Designing a minibinder against MntR

The target is the bacterial transcriptional regulator MntR: MYESGEDYLEAILRLQLENGFVRSVDVAHKLAVSRPSVSRAMGLLEKDGYIEFSMGNMIKLTEQGQKVAEDIYGRHKLLTAFLQKITGVPEDQAEENACRVEHDIDPDIVAGISKWMEENGGSADGSAEK

The starting design is a helical minibinder of 85 residues: MSRREKYEVLERFVRIALEDAAAGEGPIEELVEEILNAARYFMGSYDELAEIKEEAYRDFQARHGRRADEEVLRVLREVGRRVSQ

Folding the sequences together gives this model.
Amino acid sequence: MYESGEDYLEAILRLQLENGFVRSVDVAHKLAVSRPSVSRAMGLLEKDGYIEFSMGNMIKLTEQGQKVAEDIYGRHKLLTAFLQKITGVPEDQAEENACRVEHDIDPDIVAGISKWMEENGGSADGSAEK
Amino acid sequence: MSRREKYEVLERFVRIALEDAAAGEGPIEELVEEILNAARYFMGSYDELAEIKEEAYRDFQARHGRRADEEVLRVLREVGRRVSQ
Repeated sequence: MYESGEDYLEAILRLQLENGFVRSVDVAHKLAVSRPSVSRAMGLLEKDGYIEFSMGNMIKLTEQGQKVAEDIYGRHKLLTAFLQKITGVPEDQAEENACRVEHDIDPDIVAGISKWMEENGGSADGSAEK
Repeated sequence: MSRREKYEVLERFVRIALEDAAAGEGPIEELVEEILNAARYFMGSYDELAEIKEEAYRDFQARHGRRADEEVLRVLREVGRRVSQ
């Protein structure tokens, strides 16, 4: 598994949306990585201005961190919906493959996929609404 | 966030903390402090914790059966002790 700040920022955003709070241990569980690895990653993200600590253990995205996290999560959702729409595979399979692509895909390709999705039915099948 | 939404977030926080206690993750003292800090952050006081801890424990028992869990009970007792002061 690549050690990527984007993976951590996406996980933090998703945990915030799911739970309303983020603890380091929750990040470790979600990404299936060790707690020491999360601790080191959080220290680097804090130093670079992507997160802050609140009430000791809670993690909050900064404005910069939020923007990056929202961008990668937006690509994640778009690619998941796109793969489901064009292939008909189960959501779990589409999501796993979206994760493999979302960090490496050029913005112009993402924009093209987004445009195609708008022209070809959007979210009517329910898979894009997740 | 509305006060109702804050209450629900705090309740979820406590439920997750009890799962951590049951899994042996982290010292009990840290889990208790996290719960107290979350209550102050979301609700501004400890007032709701008496009800929330009971709700969270009932949820825990429903999901894991009715077996006593010593670490979970220790968290709940210490939270109860701290909020009564």

The site on MntR includes Asn19, Gly20, Phe21, Arg23 and His29, together with the strand residues Met55, Met58 and Lys60. It offers both hydrophobic surface and charged groups. All structures and binding effects described here are inferred by computation, not observed. Each mutant carries substitutions in the binder and is compared with the parent, the best design up to that point.

1. What does arginine do in place of Glu34, in helix 2? Result: The mutant is a far poorer predicted binder. Glu34 forms a salt bridge with the target's Arg23, and the mutant has no reliable bound pose. Reversing the charge probably turns attraction into repulsion.

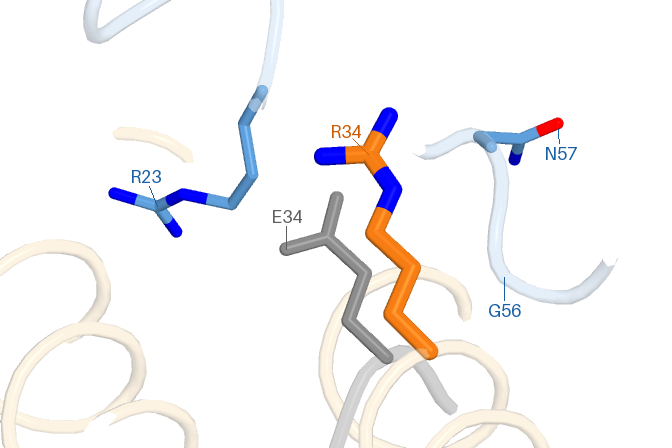
Arginine in place of Glu34 near Arg23, Gly56 and Asn57, with the old side chain gray, the new one orange and target residues blue. In every panel, a dashed line is a polar contact in that particular model; the text counts only contacts that most of the models share.

2. What about leucine in place of Phe13, in helix 1, and threonine in place of Ala38, in helix 2? Result: The pair is expected to hurt badly, and the model cannot place the binder with confidence. Phe13 rests against the target's Phe21, Arg23 and Met58, while Ala38 has no lasting contact. Leucine may fill that space less well than a flat ring, though threonine could share the blame.

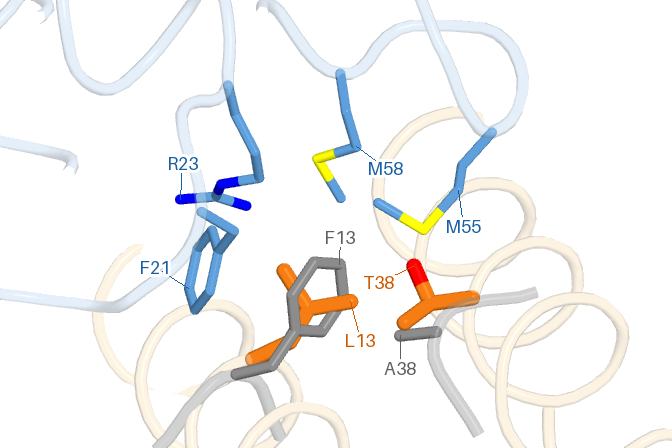
Leucine in place of Phe13 and threonine in place of Ala38, with the target's Phe21, Arg23, Met55 and Met58.

3. How does leucine in place of Phe13 fare alongside isoleucine in place of Arg12, also in helix 1? Result: This is a much poorer predicted binder, with an uncertain pose. Arg12 touches the target's Asn19 and hydrogen-bonds to its backbone, which an isoleucine side chain cannot do. Losing that bond, the Phe13 ring or both may be responsible.

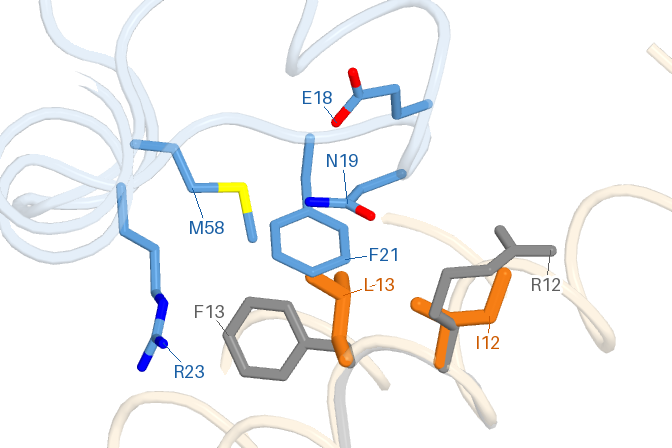
Isoleucine in place of Arg12 and leucine in place of Phe13, overlaid on the parent's pose near the target's Asn19, Phe21, Arg23 and Met58.

4. What follows from valine in place of Ala17, in helix 1, and aspartate in place of Asn37, in helix 2? Result: The mutant is a better predicted binder and becomes the parent. Val17 grazes the target's Arg23, where alanine had no lasting contact, and Asp37 lies against the target's Met55 as asparagine did. A snugger fit or extra negative charge near a site with basic residues might contribute, but these small contact changes do not settle the cause.

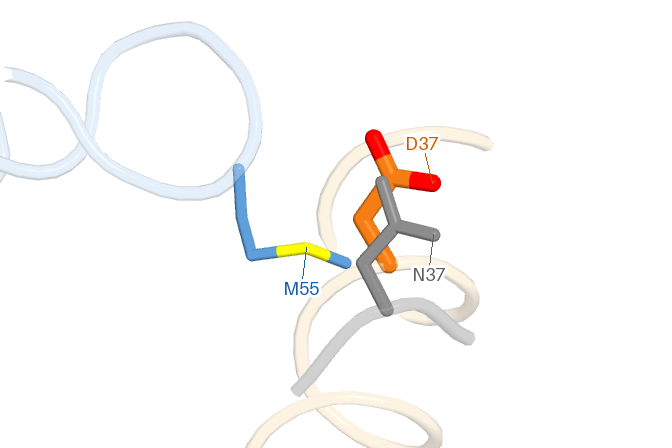
Aspartate in place of Asn37, beside the target's Met55.

5. How do tryptophan in place of Asp20, in helix 1, and isoleucine in place of Phe42, in helix 2, affect the design? Result: They are expected to hurt greatly, and no dependable pose emerges. Asp20 forms a salt bridge with the target's Arg23, and Phe42 leans on its Met58. Tryptophan may be too bulky for the first position, or isoleucine too short for the second.

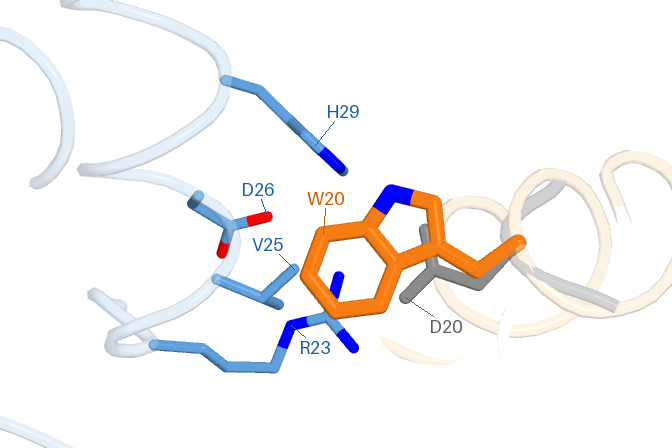
Tryptophan in place of Asp20, overlaid on the parent's pose near the target's Arg23, Val25, Asp26 and His29.

6. What happens with threonine in place of Arg12 and phenylalanine in place of Ala38? Result: The outcome is a poorer predicted binder. Thr12 still touches the target's Asn19 but loses the backbone hydrogen bond. Where Ala38 only brushed the target's Met58, Phe38 meets both Phe21 and Met58. The binder's Tyr41 and Phe42 lose their own contact with Met58, so the new ring may be displacing existing packing.

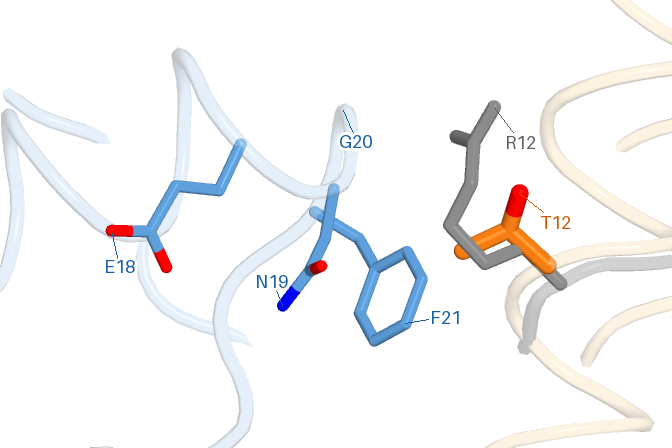
Threonine in place of Arg12, with the target's Glu18, Asn19, Gly20 and Phe21.

7. What is the effect of tryptophan in place of Phe13 and isoleucine in place of Glu34? Result: A far poorer predicted binder comes out, lacking a trustworthy pose. Both original residues contact the target's Arg23. Isoleucine cannot make the salt bridge, and tryptophan may overfill the space that Phe13 occupies beside the target's Phe21 and Met58.

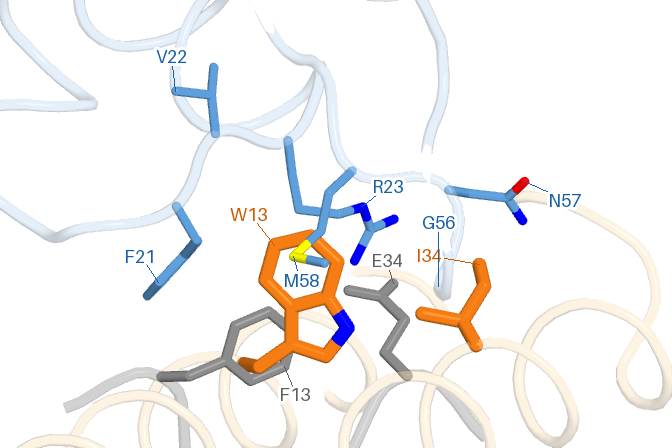
Tryptophan in place of Phe13 and isoleucine in place of Glu34, near the target's Phe21, Arg23 and Met58.

8. What about proline in place of Gly26, in a loop, and phenylalanine in place of Tyr41, in helix 2? Result: Together they are expected to hurt severely, leaving the binder's placement uncertain. Gly26 has no lasting target contact, but proline could restrict the loop's shape. Tyr41 lies across the target's Met55 and Met58, and phenylalanine keeps its ring while dropping its hydroxyl. The contacts do not show which change matters.

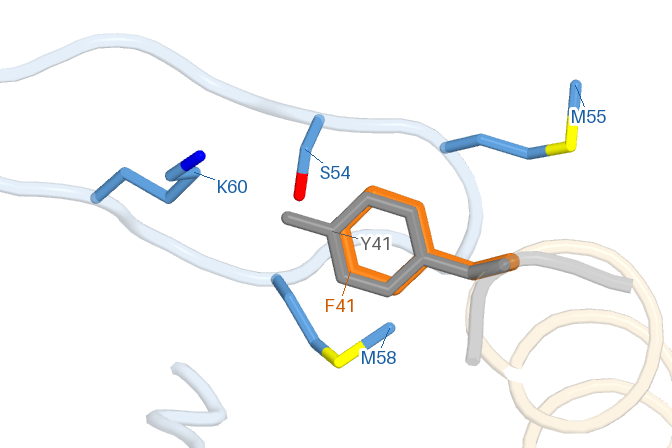
Phenylalanine in place of Tyr41, with the target's Ser54, Met55, Met58 and Lys60.

9. How does the design respond to histidine in place of Glu25, in the loop, and isoleucine in place of Asp37? Result: It becomes a much poorer predicted binder. Glu25 hydrogen-bonds to the target's His29 and forms a salt bridge with its Arg35, whereas His25 holds no lasting contact. Ile37 still meets the target's Met55, but the binder's Tyr41 loses touch with Met58. Removing two negative charges may also count against the mutant.

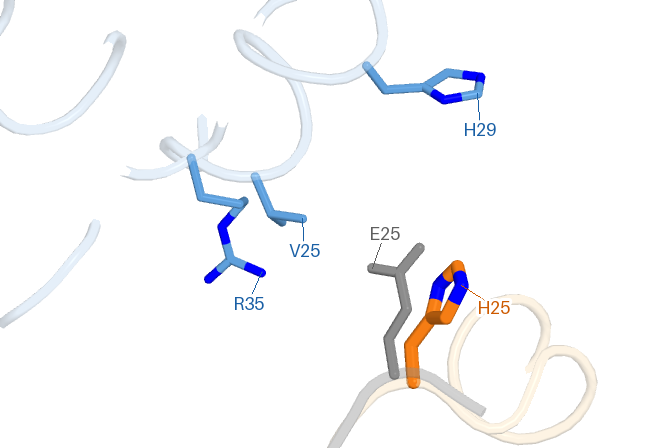
Histidine in place of Glu25, near the target's Val25, His29 and Arg35.

10. What does methionine do in place of Ile16, in helix 1? Result: The substitution is expected to hurt considerably. Ile16 sits against the target's Phe21, and Met16 keeps that contact while also reaching Asn19. The contacts do not explain the loss, and they show that touching more of the target need not improve a design.

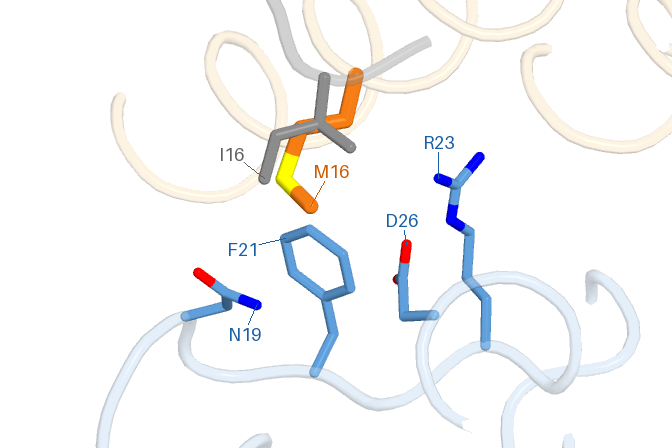
Methionine in place of Ile16, with the target's Asn19, Phe21, Arg23 and Asp26.

11. What comes of aspartate in place of Arg12 and leucine in place of Val17? Result: The mutant is a far poorer predicted binder, with no convincing pose. Aspartate cannot donate the hydrogen bond that Arg12 gives to the backbone of the target's Asn19. Val17 only skims the target's Arg23, and the larger leucine might crowd it.

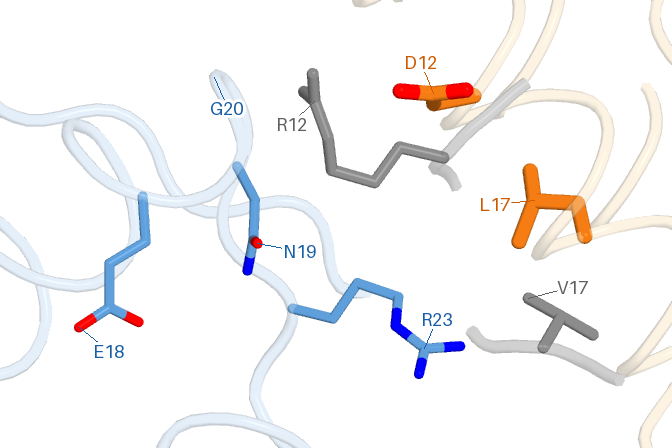
Aspartate in place of Arg12 and leucine in place of Val17, near the target's Glu18, Asn19, Gly20 and Arg23.

12. What about alanine in place of Val83, in helix 4? Result: This is expected to help, and the mutant becomes the parent. Neither residue has a lasting target contact, so the interface offers no explanation. Alanine favors helices more than valine does, which might steady the binder's own fold.

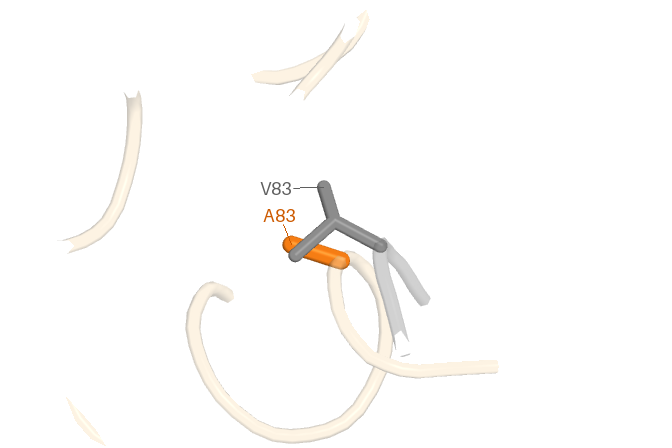
Alanine in place of Val83, with no target residue close enough to draw.

13. How do leucine in place of Glu25 and phenylalanine in place of Glu34 fare? Result: They give a much poorer predicted binder whose pose is unresolved. Glu25 engages the target's His29 and Arg35, and Glu34 pairs with its Arg23. Hydrophobic side chains can supply neither the hydrogen bond nor the salt bridges, which probably accounts for the decline.

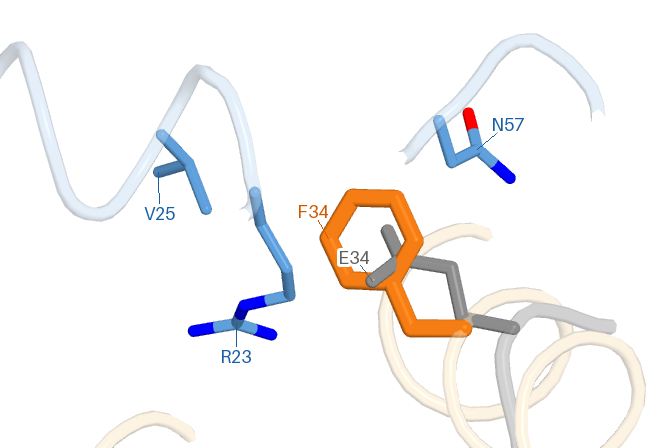
Phenylalanine in place of Glu34, near the target's Arg23, Val25 and Asn57.

14. What happens when methionine in place of Ile16 comes with serine in place of Asp20? Result: The combination is a better predicted binder and becomes the parent. Met16 again adds the target's Asn19 to its contact with Phe21, while Ser20 hydrogen-bonds to the target's Arg23 where aspartate made a salt bridge. The binder's Val9 and Arg12 now reach Phe21 too, and Val17 settles against Arg23, suggesting that helix 1 sits closer. Methionine alone was expected to hurt in mutant 10, so its effect may depend on Ser20 or Ala83, or serine may outweigh it.

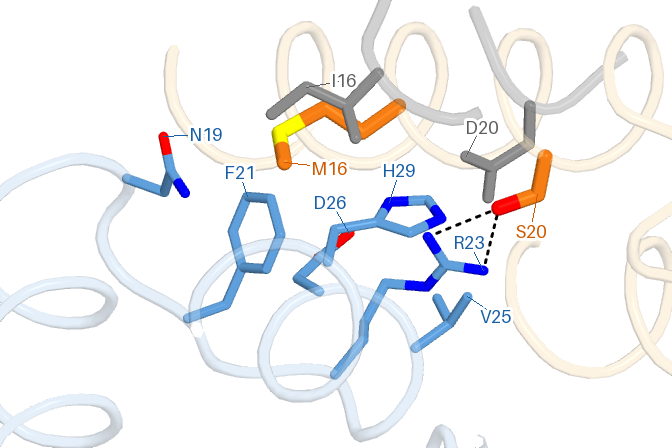
Methionine in place of Ile16 and serine in place of Asp20, with the target's Asn19, Phe21, Arg23 and Asp26.

15. What follows from lysine in place of Glu25 and methionine in place of Arg40, in helix 2? Result: These are expected to hurt a great deal, and the binder finds no reliable placement. In the parent, Glu25 touches the target's Val25 and hydrogen-bonds to its His29, while Arg40 lies along its Met55. Lysine could be repelled by the target's nearby Arg35, although the effect of Met40 cannot be separated out.

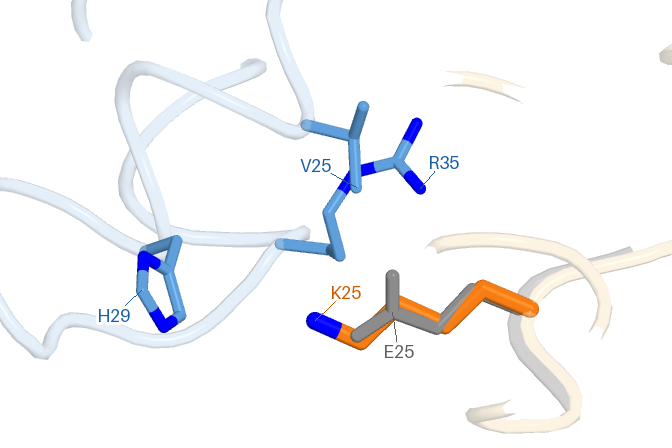
Lysine in place of Glu25, near the target's Val25, His29 and Arg35.

16. What about glycine in place of Ser20 and proline in place of Glu34? Result: This mutant is a far poorer predicted binder, without a credible pose. It removes both the hydrogen bond and the salt bridge that these side chains make with the target's Arg23. Glycine and proline also tend to destabilize helices, so the fold may suffer as well.

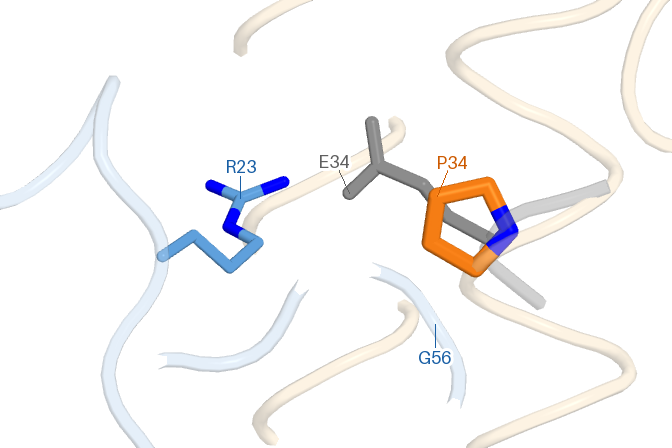
Proline in place of Glu34, near the target's Arg23 and Gly56.

17. What do isoleucine in place of Arg40 and leucine in place of Tyr41 do? Result: The pair is expected to hurt substantially. Ile40 keeps the contact with the target's Met55. Tyr41 spans the target's Met55, Met58 and Lys60 and hydrogen-bonds to the lysine, but Leu41 reaches only Met58. A new hydrogen bond from the binder's Glu34 to the target's Asn57 apparently does not compensate.

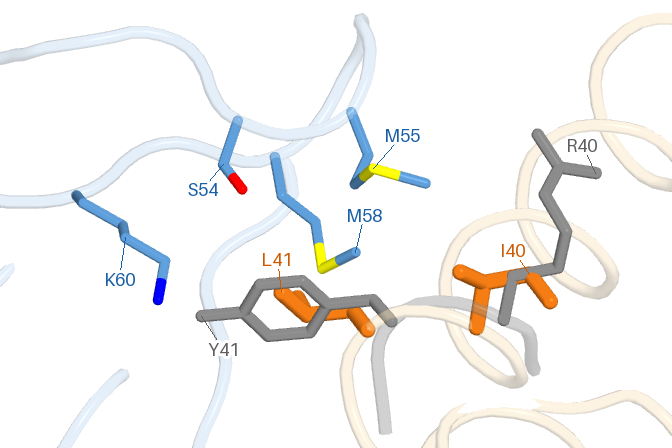
Isoleucine in place of Arg40 and leucine in place of Tyr41, with the target's Ser54, Met55, Met58 and Lys60.

18. How do isoleucine in place of Val17 and glutamate in place of Asp37 fare? Result: They make a much poorer predicted binder. Ile17 meets the target's Arg23 as valine does. Glu37 retains the target's Met55 but loses Asp37's contact with Gly56, and the binder's Val9 loses the target's Phe21. Each side chain grows by one carbon, which may be enough to disturb a close fit.

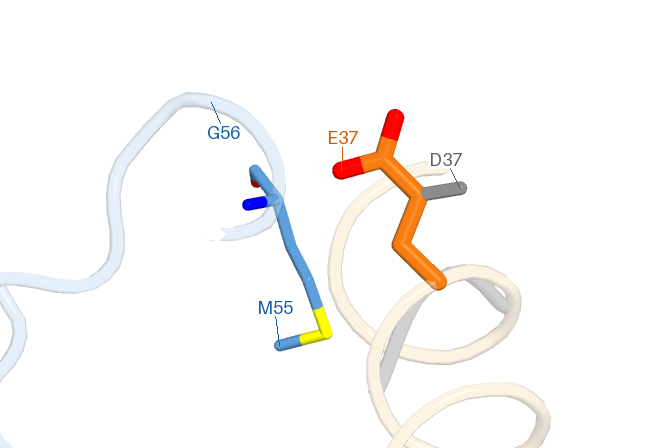
Glutamate in place of Asp37, beside the target's Met55 and Gly56.

19. What is the effect of tryptophan in place of Phe13 and methionine in place of Arg40? Result: They are expected to hurt heavily, and the bound pose is uncertain. Phe13 fits against the target's Phe21, Arg23 and Met58, and Arg40 against its Met55. Tryptophan may be too large, but Met40 also appears in the unsuccessful mutant 15, so either could be responsible.

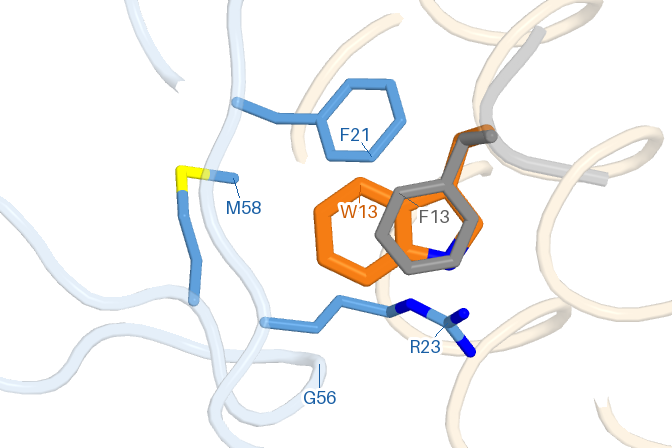
Tryptophan in place of Phe13, near the target's Phe21, Arg23, Gly56 and Met58.

The best design overall is mutant 14: MSRREKYEVLERFVRMVLESAAAGEGPIEELVEEILDAARYFMGSYDELAEIKEEAYRDFQARHGRRADEEVLRVLREVGRRASQ

It carries Met16, Val17, Ser20, Asp37 and Ala83. It is a far better predicted binder than the starting design, and its interface is modelled with confidence.

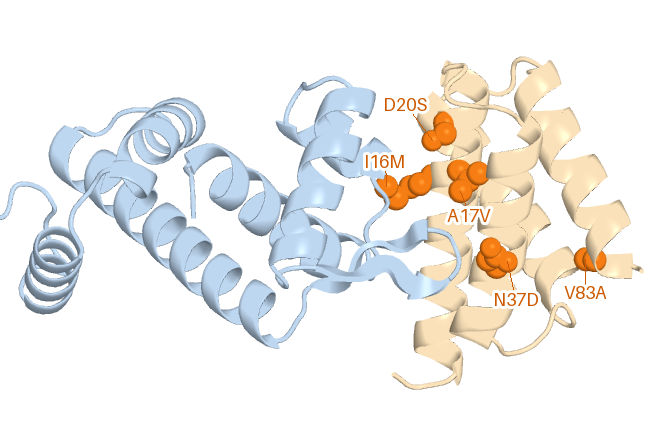
The final complex, with the target pale blue, the binder pale orange and the side chains that differ from the start as orange spheres.

What does MntR want from a binder? The predictions favor a close-fitting helix 1, with Val9, Arg12, Phe13 and Met16 gathered around the target's Phe21 and Arg12 donating a hydrogen bond to the backbone of its Asn19. Met16 is favored only in the design that also has Ser20 and Ala83. The target's Arg23 is best served by an acidic partner at binder position 34, a small polar one at 20, and nonpolar contact from Phe13 and Val17. In the binder's loop, Glu25 supplies an acidic side chain for the target's His29.

Along helix 2, the predictions favor the short Asp37 beside the target's Met55 and Gly56, the long Arg40 against Met55, and the rings of Tyr41 and Phe42 over Met58, with Tyr41 also hydrogen-bonding to the target's Lys60.

They argue against positive or hydrophobic replacements for the binder's Glu25 and Glu34, resizing Phe13, replacing Arg12 or Tyr41, adding bulk at 17, 20, 37 or 38, and putting proline or glycine into the contacting helices. Of these warnings, only the charge reversal at position 34 is tested alone; the others are inferred from paired substitutions.